# Side-chain replacements at the interface of a nanobody and a copper-binding protein

## The target and its site

The target was a copper-binding protein, possibly represented here by a single domain.

Target sequence: MKLRYSFCVSLLVCLLASQWVAADDITRRATRLEPLELNAADGFSIKRYELEAGVYYRWRIQSDGLEEYKLLAPDFFRESWIDQVVVEGLEVKPMGLHAVEFDRSGQMDVWFVTIRPGTYPFYIEGLERQGFSGEFVVK

Starting nanobody (VHH) sequence: QVQLVESGGGLVQVGGSLRLSCVVSGSVSDVDNVGWYRQAPGKRREMVADIYSDGDTLYAGSVKGRFTISRDNAKKTSYLQMNNVKPEDTGVYYCRLDALSYYWGQGTQVTVSS

Here is the predicted structure of the unmutated complex.
Amino acid sequence: MKLRYSFCVSLLVCLLASQWVAADDITRRATRLEPLELNAADGFSIKRYELEAGVYYRWRIQSDGLEEYKLLAPDFFRESWIDQVVVEGLEVKPMGLHAVEFDRSGQMDVWFVTIRPGTYPFYIEGLERQGFSGEFVVK
Amino acid sequence: QVQLVESGGGLVQVGGSLRLSCVVSGSVSDVDNVGWYRQAPGKRREMVADIYSDGDTLYAGSVKGRFTISRDNAKKTSYLQMNNVKPEDTGVYYCRLDALSYYWGQGTQVTVSS
């Protein structure tokens, strides 16, 4: 009788210990781009992304909070379907995207499909010559 | 509350190996990814490796082929296996957990010496 309780408790503890396991969500699988770091001293950490048209991407953008950063990519956003922008787990489902702006340190994820091949600049408004100019190359 | 504790840092010779561990305590829901970042003296913190809930991984170009990220969900632990280390790998290594919130560990020093 006590041995049966011991086995049940052990199985229950093992089941509880696996609570960190997340289920696969194949419907949310995207190609994750290397994060873009916004650094006041160094500019963009990545100046060039090579992409494929029709592929679903997640673009993570991280700010050091030492400048006000308005990130623009007007031609790229126009030629892409923006699925969502995620900030601290909150999902925005826009009909289009003009800019993302960081007034402090933080992180935004932009989830998109790019449709038309081409080369598309992305930059921080007003800071282009301070290392904040880059490009998407969509094939 | 959620806490991340790194361990396994220290002194390692060029060409050697080191394994970093990050233990997550507390209850966390909706985990997206666990990652490792590093900061060398005088440089910004940079991504080293990420592992996602679907098992996908992402590596910085400078460590691809030498470092391997893994996770043990039962132990709530992430590992960074560092092989064939180089002087450029010297820095403070931080664990990061992305869920509904973002969590950072306090960092563990890795020093690569000849």

Residues were numbered sequentially along each chain, without an antibody numbering scheme. The site comprised target strand residues E37, D42, F44, R58, R60, Q62, S63, G106 and Q107, and loop residues R32, L33, E34, P35, S45 and E88.

All structures were predicted, and every effect was computed by comparing modelled interfaces, not measured. Each mutant was made from the running best, initially the starting nanobody, which could not be placed reliably on the target.

## The binder loops facing target R32, R60 and Q107

As a variant of the starting design, the mutant with Y52E in CDR2 and D98Y in CDR3 was predicted to be a stronger binder. In the pose that emerged, binder E52 lay against target R32 and formed salt bridges with R32, R58 and R60, a natural setting for a carboxylate. Binder Y98 hydrogen-bonded to target E88 and rested on G106 and Q107, where the original aspartate might have been repelled by E88. Neither replacement could be credited alone, and both were carried forward.

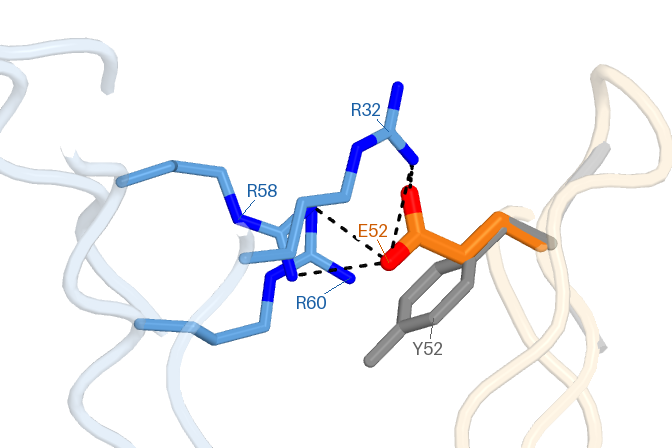
Y52E beside target R32, R58 and R60, with the old binder laid onto the new pose (old side chain gray, new one orange, target residues blue). Throughout, dashed lines are the polar contacts of just the one model drawn; the discussion ignores those that don't recur across predictions.

The D56L and Y98W mutant, modelled with the target, was seemingly a weaker binder. It had no dependable pose. Leucine could not keep the salt bridge between binder D56, in CDR2, and target R32, while the bulkier tryptophan lacked the tyrosine hydroxyl. Either loss might have been responsible.

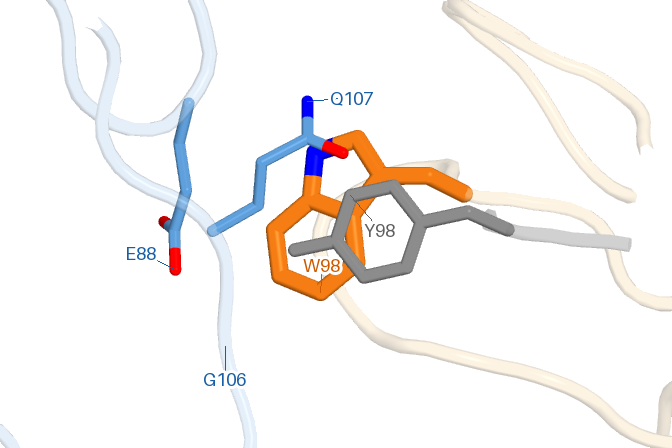
Y98W with target E88, G106 and Q107.

The binder bearing D32S in CDR1 and Y102N in CDR3 was predicted to engage the target far less tightly than the running best. Binder D32 had formed a salt bridge with target R60 and a hydrogen bond with Q107, while Y102 had lain on target Q62 and G106 and hydrogen-bonded to Q107. A charge and a ring were removed together, and the pose became uncertain.

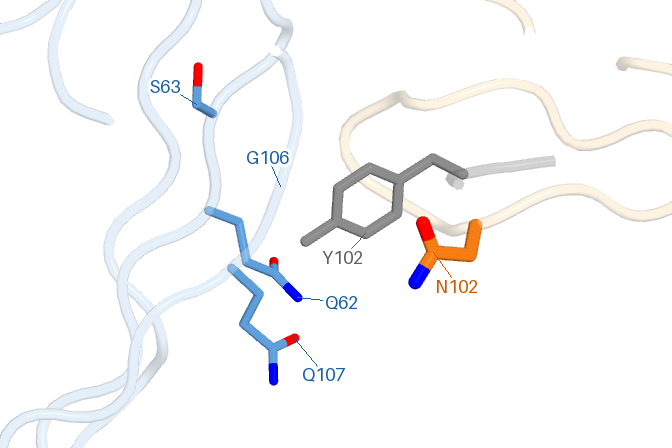
Y102N with target Q62, S63, G106 and Q107.

As a variant of the running best, Y98L was computed to be a much weaker binder. Leucine retained hydrophobic character but offered neither a hydrogen bond to target E88 nor a flat face for G106 and Q107. The loss of a reliable pose suggested that hydrophobicity alone was insufficient here.

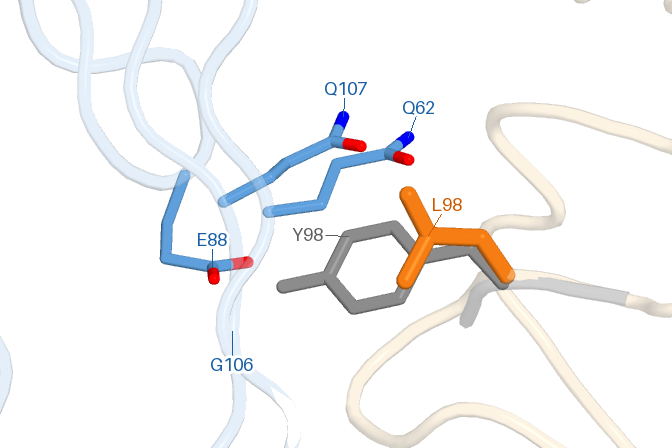
Y98L laid onto the earlier pose, with target Q62, E88, G106 and Q107.

The E52Q and Y102H mutant appeared, in modelling, to be a far weaker binder. Glutamine kept roughly the shape of binder E52 without the charge that had paired with the target arginines, and histidine put a smaller, more polar ring where Y102 had met target Q62 and G106. No clear pose remained to distinguish their effects.

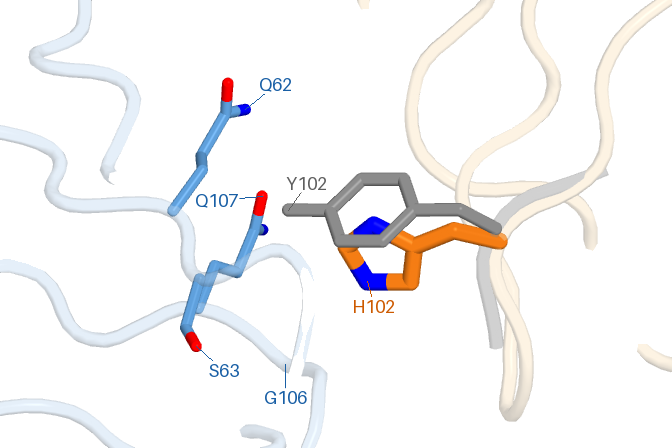
Y102H laid onto the earlier pose, with target Q62, S63, G106 and Q107.

The binder bearing N33K in CDR1 was expected to hold the target much less tightly. Binder N33 had hydrogen-bonded to target Q107. The mutant could not be positioned with confidence, perhaps because lysine was too long to preserve that bond and brought positive charge near target R60.

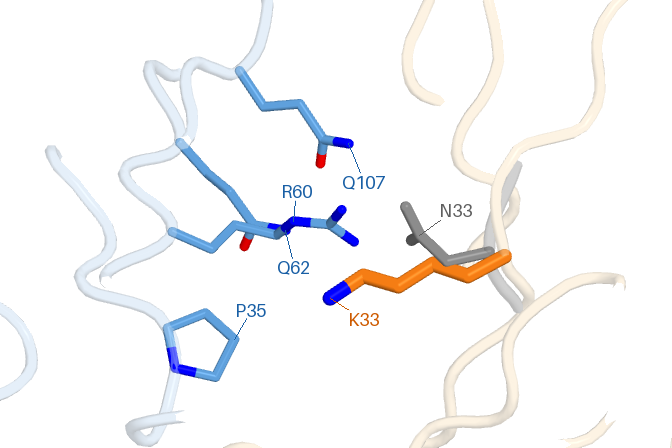
N33K laid onto the earlier pose, with target P35, R60, Q62 and Q107.

As a variant of the running best, E52Y with L100K in CDR3 was a far weaker binder by prediction. Restoring tyrosine removed the carboxylate facing target R32, R58 and R60. Binder L100 had touched target E88, with which lysine could in principle pair, but no reliable pose supported such a pairing, and the two effects were not separable.

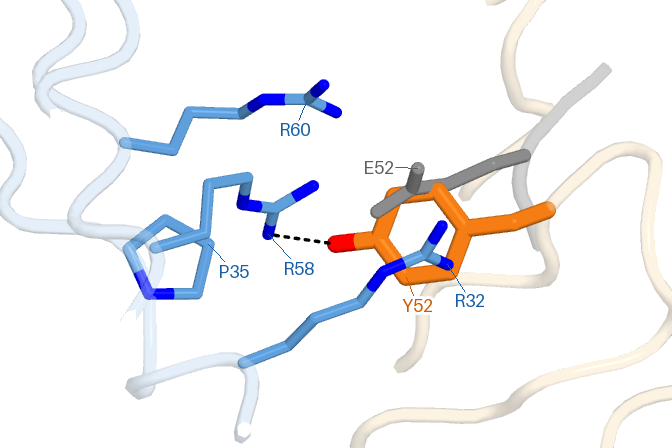
E52Y with target R32, P35, R58 and R60.

## Binder position 98 and the contacts of CDR1 and CDR2

The modelled Y98Q mutant was seemingly a much weaker binder. Glutamine could donate a hydrogen bond, as tyrosine had to target E88, but had no ring to lay over G106 and Q107. Its unresolved pose implied that polarity alone was also insufficient.

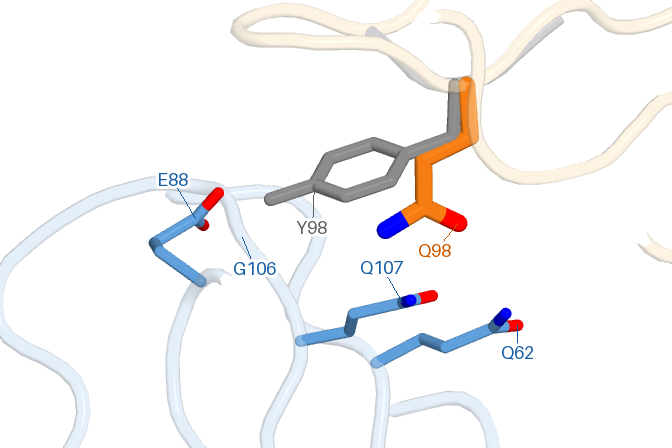
Y98Q laid onto the earlier pose, with target Q62, E88, G106 and Q107.

The binder bearing D54Y and D56N was predicted to engage the target far more loosely. Both CDR2 aspartates had formed salt bridges with target R32. Neutralizing them left no trustworthy pose, consistent with a need for negative charge around this arginine, although the added bulk of tyrosine could also have contributed.

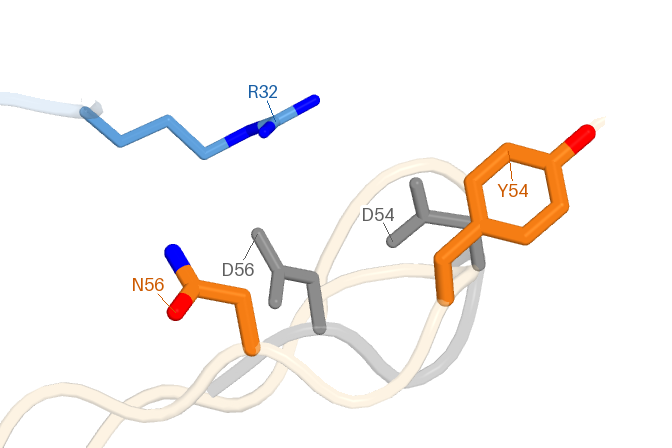
D54Y and D56N with target R32.

As a variant of the running best, Y98N was computed to bind much more weakly. Its placement was again uncertain. The short amide probably could not both reach target E88 and cover G106 and Q107, as tyrosine had.

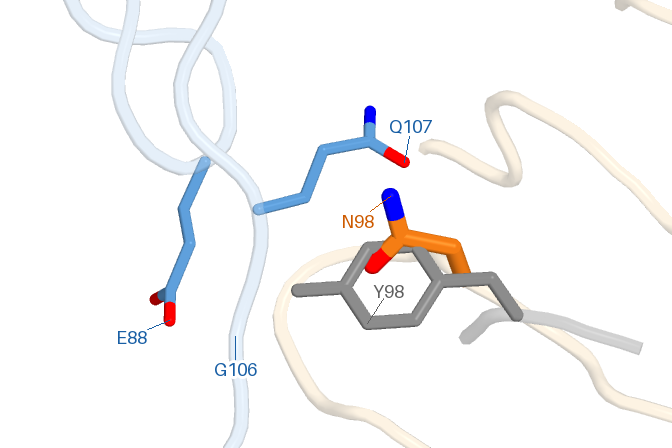
Y98N with target E88, G106 and Q107.

The N33M and D56E mutant, once modelled, seemed a far weaker binder. Methionine gave up the hydrogen bond from binder N33 to target Q107, whereas glutamate kept the charge facing target R32 on a longer side chain. The former was the more drastic chemical change, but without a settled pose this mutant could not assign the loss.

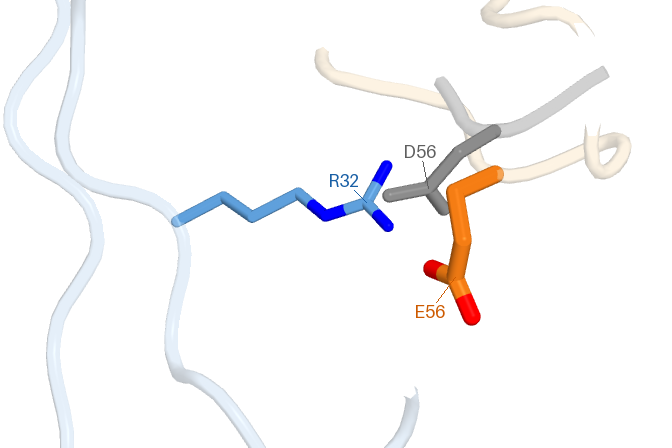
D56E with target R32.

The binder bearing D54I and Y98S was expected to engage the target far less tightly. Isoleucine could not form the salt bridge to target R32, and serine offered a hydroxyl without the ring that had carried it toward target E88. No convincing pose was found, and either replacement could have accounted for this.

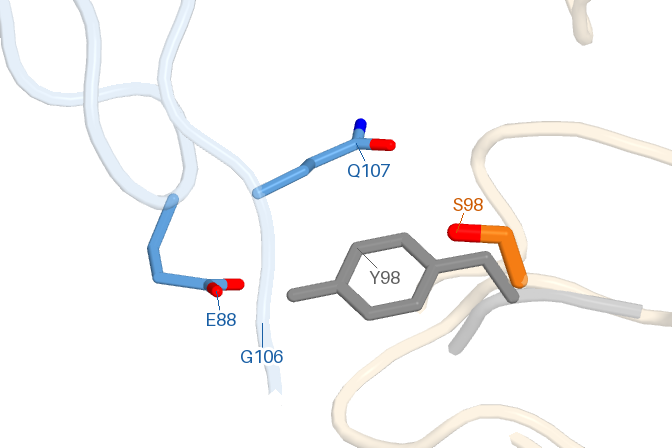
Y98S laid onto the earlier pose, with target E88, G106 and Q107.

## CDR3 and the rim of the interface

As a variant of the running best, Y102F was predicted to be a much stronger binder. Binder F102 still lay on target Q62 and G106, although the hydrogen bond to Q107 was gone. The ring therefore appeared to be the useful feature. The contacts did not explain the gain, though the hydroxyl may have been costly to bury. This mutant became the running best.

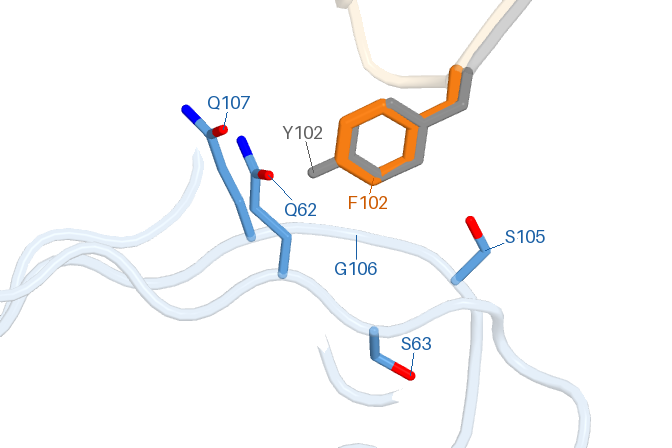
Y102F with target Q62, S63, S105, G106 and Q107.

The D56E and L100G mutant, modelled in the complex, was seemingly a stronger binder. Binder E56 stayed against target R32 without the former salt bridge, and G100 only grazed target E88, on which leucine had rested. These reduced contacts did not account for the improvement, and neither replacement was tested alone. Both were carried forward. That D56E was tolerated here pointed to N33M as the likelier cause of the earlier loss, although the backgrounds differed.

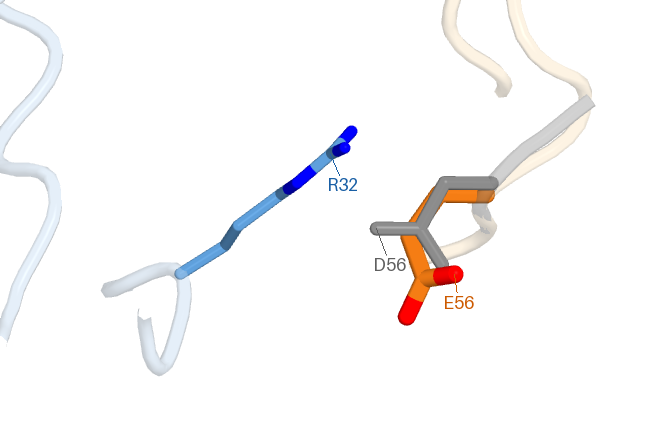
D56E with target R32.

The binder bearing F102T was predicted to engage the target less tightly than the running best. Threonine made no persistent target contact, presumably being too small to cover Q62 and G106 as the ring had. A new contact between binder framework R44 and target S45 evidently did not compensate.

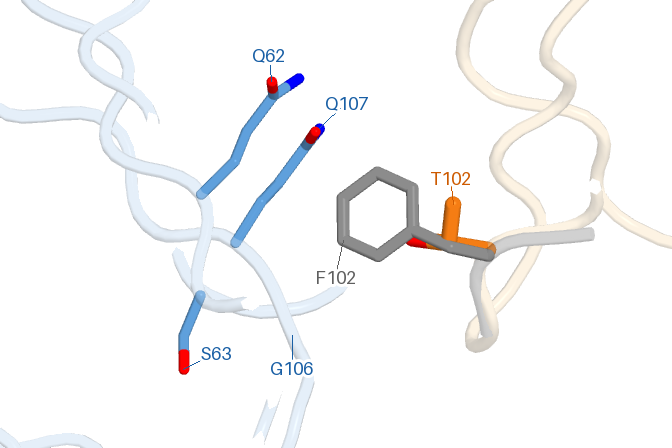
F102T with target Q62, S63, G106 and Q107.

As a variant of the running best, Y98T was computed to be a far weaker binder. Tyrosine had hydrogen-bonded to target E88 and the Q107 backbone while lying against E88, G106 and Q107, but threonine merely brushed Q107. Binder Y37 also lost its hydrogen bond and packing with target E37, and binder R44 no longer lay on target D42. Binder F102 gained contact with target Q107, while binder D32 came close to the like-charged target D109. These wider changes suggested that Y98 helped to orient the whole nanobody.

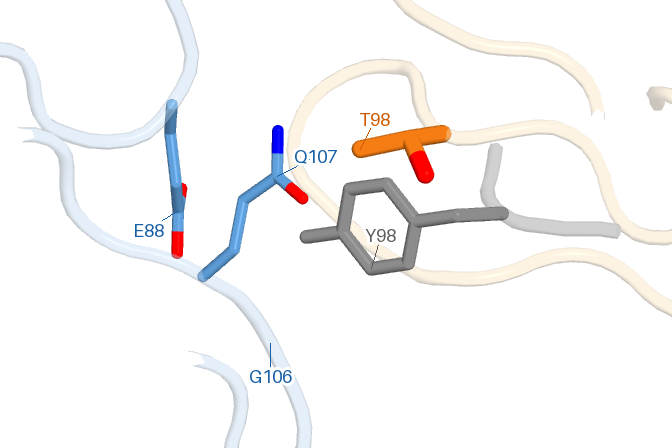
Y98T with target E88, G106 and Q107.

## What the target wanted from a binder

The best design overall carried Y52E, D56E, D98Y, L100G and Y102F. It had a confidently modelled interface and was predicted to bind far more strongly than the starting nanobody.

Final sequence: QVQLVESGGGLVQVGGSLRLSCVVSGSVSDVDNVGWYRQAPGKRREMVADIESDGETLYAGSVKGRFTISRDNAKKTSYLQMNNVKPEDTGVYYCRLYAGSFYWGQGTQVTVSS

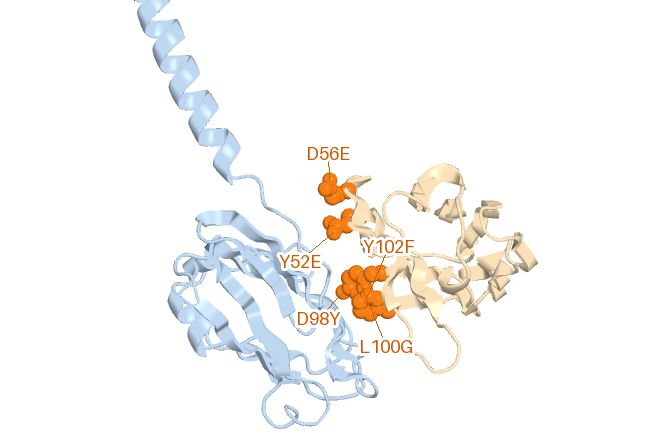
The whole final complex, with the target pale blue, the binder pale orange and side chains that differ from the start as orange spheres.

The predictions favored acidic residues opposite the target arginines: binder E52 against R32, R58 and R60, D54 against R32, and D32 against R60. Binder E56 lay on R32 without needing a salt bridge. Every mutant that neutralized one of these positions fared worse, although each carried a second replacement.

Around target G106 and Q107, the predictions favored two rings with different demands. Binder position 98 preferred tyrosine, which combined a flat face with a hydroxyl able to reach target E88, whereas position 102 preferred phenylalanine over target Q62 and G106. The small amide of binder N33 suited target Q107, and position 100 tolerated glycine. Binder R96 hydrogen-bonded to target Q62, and framework Y37, R44 and M47 met target E37, D42 and F44, and E34, respectively, but these positions were not varied.

The choices to avoid, on these predictions, were aliphatic or smaller polar residues at binder position 98, loss of the ring at 102, lysine and probably methionine at 33, and, less certainly, removal of negative charge facing the target arginines.